# Editing a nanobody against ribosomal protein bL17

The target is large ribosomal subunit protein bL17, from unclassified Elusimicrobiota.

Target sequence: MKNVKNRKIGRETQHRFSTLRSLSTALIENESIKTTLPKAKELVKYASKIITKAKKGGLANRRLVLRDIKSSLAISKLFGPLSERFKDRPGGYTRIYKLGRRVSDGSEMAIVKLVE

Starting nanobody, numbered sequentially along the chain: QVQLVESGGGLVQAGGSLRLSCAASGRNISNFDMGWFRQAPGKEREIVGAIESSGGTTYYADSVRGRVTISRDYAQNTVYLQMNSLKPEDTAVYYCAALELYSPGGRPDSPVKIYWGQGTQVTVSS

Predicted complex (target, then binder):
Amino acid sequence: MKNVKNRKIGRETQHRFSTLRSLSTALIENESIKTTLPKAKELVKYASKIITKAKKGGLANRRLVLRDIKSSLAISKLFGPLSERFKDRPGGYTRIYKLGRRVSDGSEMAIVKLVE
Amino acid sequence: QVQLVESGGGLVQAGGSLRLSCAASGRNISNFDMGWFRQAPGKEREIVGAIESSGGTTYYADSVRGRVTISRDYAQNTVYLQMNSLKPEDTAVYYCAALELYSPGGRPDSPVKIYWGQGTQVTVSS
């Protein structure tokens, strides 16, 4: 039986995490993503945790990562080539490149890129 | 797709100026956000500055702010990087980049594809 109180708590937080999960998936699949600077800063933190879990490997860590990343392509990259690429790197898997403000709404824009 | 050829690099004394050019072919630069990146030996490639395809919004890395200017010439399909007050720490290979958005205009956030040039060496002597 699900707790109705828990389903309603954190609706804004659930939307923010849904956005972060989407952005993280896109970042892993494409290795570069253009987004707003606030989202980029959050994405860096969120994606770093996911990559660190993937590097540890094993069934337990795969299950933890699958709670956030559903794309089979992204999962394959995380536990294969990305884990190998970052195996000797303790953190700092991403870089933010600031791009200035978008004309349409003035949002400060950035690129988040996986490091080589 | 799009091919990018940088030129204008060379040896310059600290405090000097250099203008880099990036000639594009195959596709029009109006279809891309255009950027300049640099890579010093043993370091990761980092952005220097970028200019958006629409509206001309520019961005410059803090390390070069006030010392560089990006511009473009649509008729020649070319992007420029004017660098002034050069410092030895500006020594690097400079790369032009064309940034193609996955879903331009349709989404607030978009995967991006980066097309790189071959690079041009800039060496700043003290």

All structures and outcomes here are computed predictions, not laboratory measurements.

## 1. What does S110Y do in CDR3?

Result: Predicted binding is reduced. The binder's S110 forms a backbone-to-backbone hydrogen bond with target K34, in a β-strand. The mutant cannot be placed confidently on the target, so any trouble with tyrosine's bulk remains a guess. The starting design stays as the parent sequence.

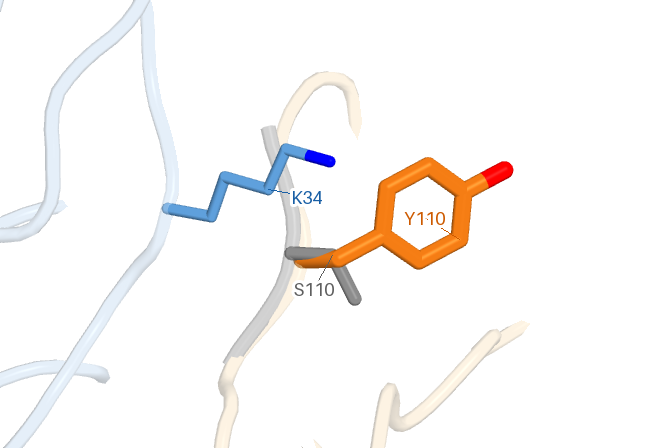
S110Y beside target K34, with the old side chain gray, the new one orange and target residues blue. Each close-up shows one of several predicted models, with close polar atoms joined by dashes; some don't hold up in repeat predictions, and the text doesn't count them.

## 2. How do S54D and G55L fare in CDR2?

Result: The pair is predicted to weaken binding. Neither original residue touches the target consistently, and the mutant has no reliable pose, so contacts do not explain the loss.

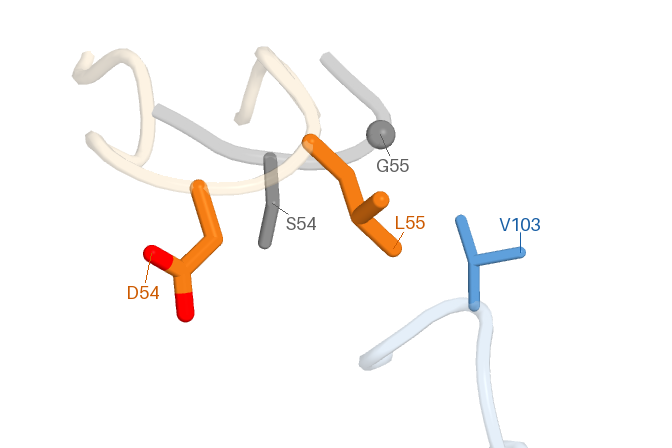
S54D and G55L, shown with target V103.

## 3. What happens with P111H in CDR3?

Result: Predicted binding is reduced. The binder's P111 rests against N30 on a target helix. Histidine is larger and more polar and may fit poorly there, though the mutant's placement is too uncertain to tell.

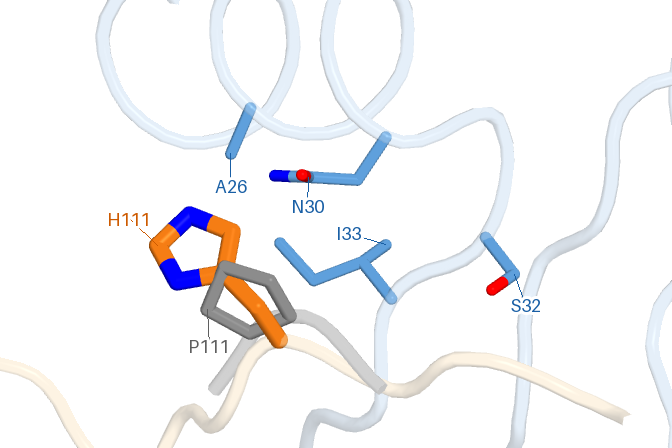
P111H with target A26, N30, S32 and I33.

## 4. What comes of combining G55M, Y59P and L99Y?

Result: These edits are predicted to weaken binding. In the parent sequence, CDR2's G55 has no stable contact, Y59 lies against target L99, and the binder's own L99, in CDR3, meets target I111. Disturbing those hydrophobic contacts could be costly, but no dependable pose emerges to show it.

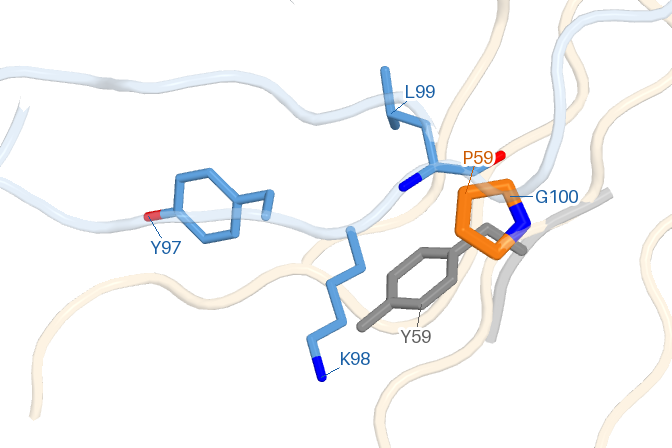
Y59P laid onto the earlier design's pose, with target Y97, K98, L99 and G100.

## 5. What is the effect of A50W in CDR2?

Result: Predicted binding is improved. Alanine makes no lasting contact, whereas tryptophan reaches target L99, plausibly covering an exposed hydrophobic side chain with its broad ring. Binder Y59 also gains a hydrogen bond to the backbone of target R101, while binder L101 loses its packing on target K34. This mutant becomes the parent sequence.

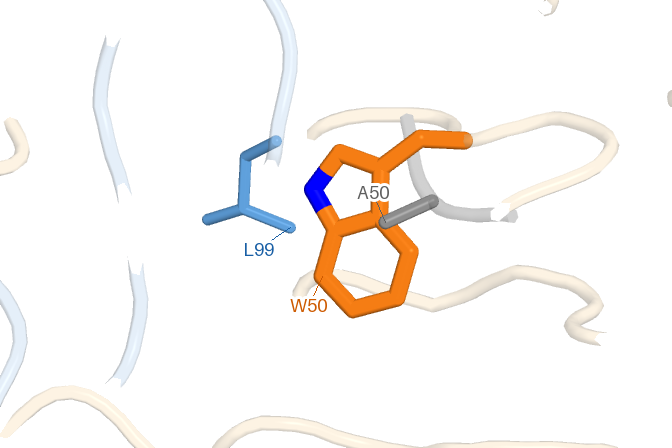
A50W beside target L99.

## 6. What do Y59R and P108D do together?

Result: Predicted binding is greatly improved. In CDR3, P108 only grazes target K34, R102 and M109, but aspartate forms salt bridges with target K39 and R102. In CDR2, Y59 packs against target G100 and R101 and bonds to the latter's backbone; arginine instead hydrogen-bonds to the backbone of target L99.

An acid between basic side chains is an appealing explanation, although neither edit is tested alone. Both carry forward.

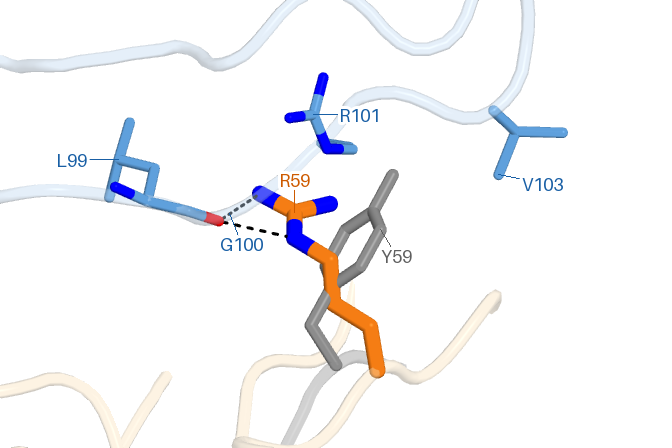
Y59R with target L99, G100, R101 and V103.

## 7. How does CDR3 respond to L99N and G106F?

Result: The pair is predicted to weaken binding sharply. Binder L99 packs against target I111, while polar asparagine only brushes I111 and K34. G106's faint contact with target K34 disappears with phenylalanine, and binder R59 loses its hydrogen bond to the target backbone. Lost hydrophobic packing may contribute, as may lost glycine flexibility.

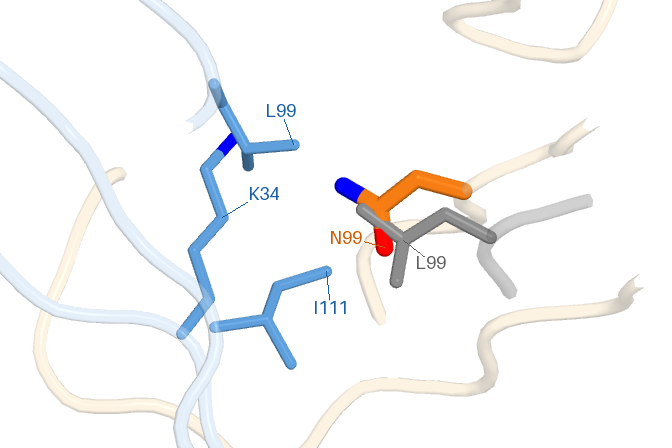
L99N in the binder, with target K34, L99 and I111.

## 8. What about D109E with S110V in CDR3?

Result: Predicted binding is reduced. Like aspartate, E109 packs on target L23 and K39 and forms a salt bridge with K39, but it lacks the hydrogen bonds to T35 and the K34 backbone. V110 retains serine's backbone bond and adds packing on target K34. The longer acid may fit less precisely, though valine could share responsibility.

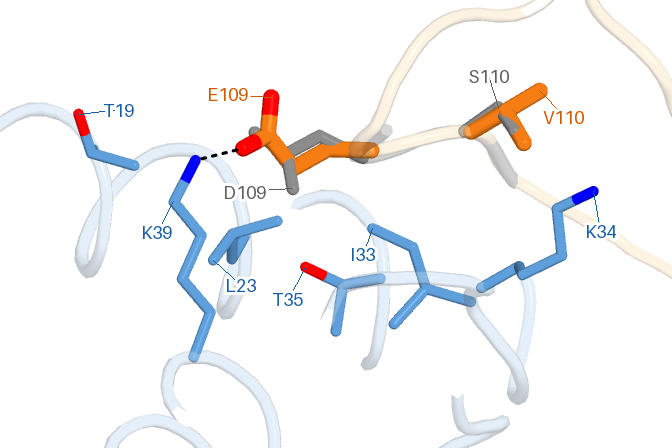
D109E and S110V with target T19, L23, I33, K34, T35 and K39.

## 9. How do L99T, D109E and S110W fare?

Result: Predicted binding is greatly reduced. Threonine scarcely reaches target I111, where leucine packs. E109 again keeps the K39 salt bridge without aspartate's hydrogen bonds, now merely resting against target T35. W110 keeps the backbone bond and leans on target K34, and binder D33 gains a salt bridge to that lysine. These additions apparently cannot offset the losses.

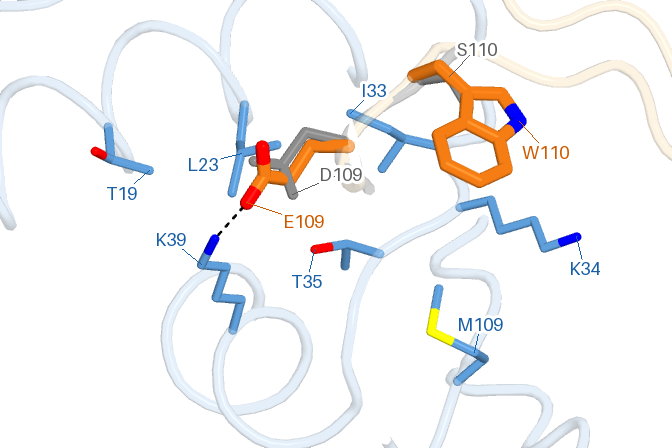
D109E and S110W with target T19, L23, I33, K34, T35, K39 and M109.

## 10. What follows from W50Y, S110F and I114D?

Result: The combination is predicted to weaken binding. Y50 gives up tryptophan's packing on target L99 and only skims K34, although framework F37 now meets that leucine. F110 preserves the backbone bond and packs on target K34. In CDR3, D114 keeps isoleucine's contact with target K113, adding a salt bridge to it and a hydrogen bond to S32. Losing tryptophan may outweigh these gains, but the edits cannot be separated.

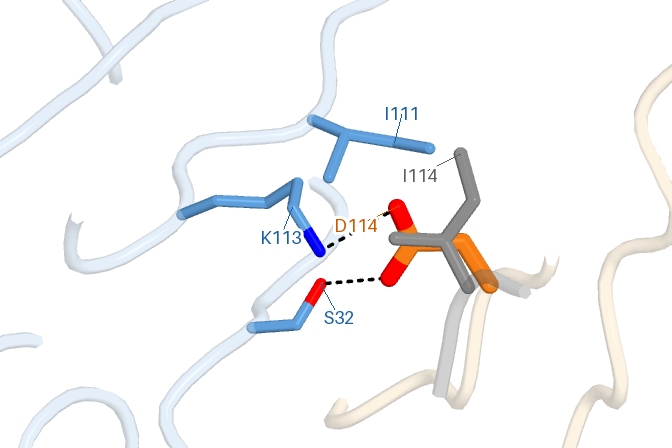
I114D with target S32, I111 and K113.

## 11. What do R59I and I114V change?

Result: Predicted binding is essentially unchanged. I59 loses arginine's hydrogen bond to the backbone of target L99 and has only glancing contact with L99 and R101. Valine packs on target I111 instead of K113, and binder F37 picks up target L99. Either that bond matters little or the new packing compensates. The parent sequence stays.

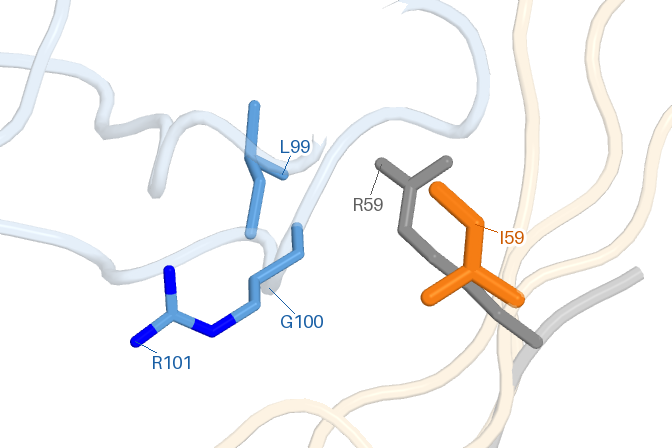
R59I with target L99, G100 and R101.

## 12. What happens with D108W and S110D?

Result: These edits are predicted to weaken binding substantially. W108 lies against target R102 and M109 but forfeits the salt bridges to K39 and R102. D110 simply keeps serine's backbone bond with target K34. This suggests that the basic patch wants an acid at binder position 108 specifically, though S110D may carry its own cost.

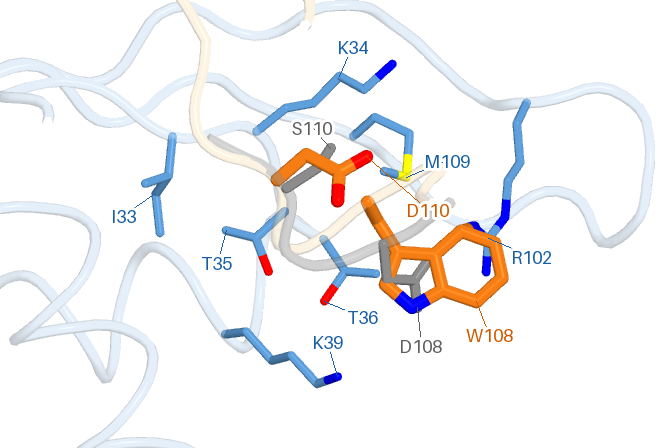
D108W and S110D with target I33, K34, T35, T36, K39, R102 and M109.

## 13. How do T57R, Y102R and P111V perform?

Result: Predicted binding is improved. In CDR2, arginine's long side chain packs on V103 in a target loop, which threonine hardly reaches. In CDR3, Y102R trades a faint touch on target N30 for no consistent contact, while V111 keeps proline's packing on N30. Binder V112 and I114 both gain contact with target I111.

The extra packing may explain the gain, but no single edit can be credited. All three enter the parent sequence.

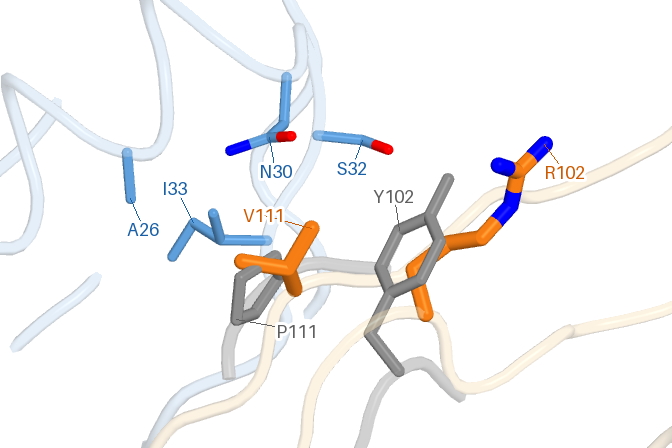
P111V and Y102R with target A26, N30, S32 and I33.

## 14. What is the effect of L99R with S110G?

Result: Predicted binding is greatly reduced. Binder L99 normally packs on target I111, and S110 pairs with the backbone of target K34. The mutant has no trustworthy pose. Arginine may suit the hydrophobic contact poorly, and glycine may loosen the loop, but both ideas are conjecture.

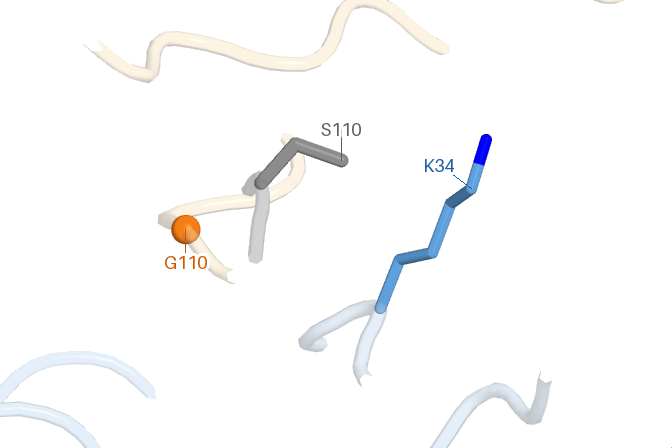
S110G beside target K34.

## 15. What do R57I, R59Y and L99D do?

Result: The mutant is predicted to weaken binding, and its pose shifts. I57 loses contact with target V103. Y59 packs on target L99, replacing arginine's contacts with R101, R102 and V103, including a hydrogen bond to the R101 backbone. D99 leaves target I111 for a salt bridge with K34.

Binder D33 also pairs with target K34, and F37 gains target Y97 and I111. However, binder R107 loses its backbone hydrogen bond to target R102, and D108 loses target T36 and K39. The new arrangement seems to give up more than it gains.

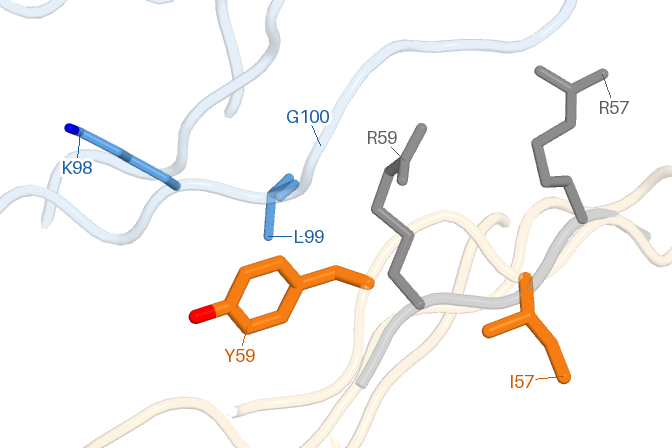
R59Y and R57I, with the old binder laid onto the new pose beside target K98, L99 and G100.

## The final design

Mutant 13 is the best overall, carrying A50W, T57R, Y59R, Y102R, P108D and P111V. Its interface is confidently modelled, and predicted binding is greatly improved over the start.

Final sequence: QVQLVESGGGLVQAGGSLRLSCAASGRNISNFDMGWFRQAPGKEREIVGWIESSGGRTRYADSVRGRVTISRDYAQNTVYLQMNSLKPEDTAVYYCAALELRSPGGRDDSVVKIYWGQGTQVTVSS

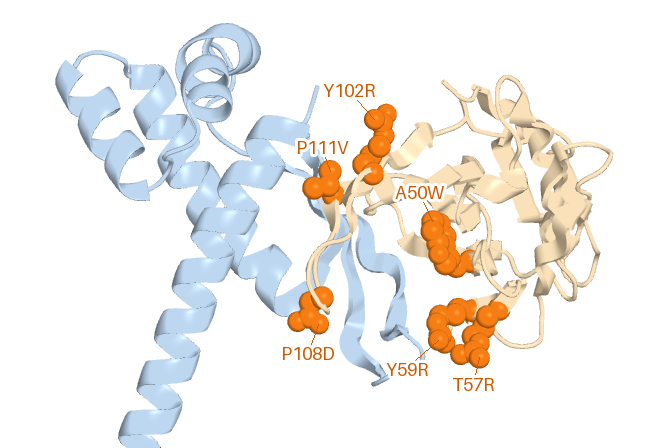
The final complex, with the target pale blue, the binder pale orange and side chains that differ from the start as orange spheres.

## What this target wants

The predictions favor aspartates at binder positions 108 and 109, the first pairing with target K39 and R102, the second with K39 and T35. Next to them, binder S110 and V112 hydrogen-bond along the target strand at K34 and S32, and a compact valine or proline at 111 meets N30.

They also favor hydrophobic cover: binder W50 and I47 on target L99, binder L99, V112 and I114 on target I111, and framework W116 on target Y97. Arginines at binder positions 57 and 59 reach target R101 through V103, though position 59 appears less demanding.

Avoid tyrosine at binder position 110 and histidine at 111, each predicted to weaken binding alone. Be wary of any other replacement of S110, and of changing binder W50, L99, D108 or D109: predicted binding falls each time, although always alongside other edits.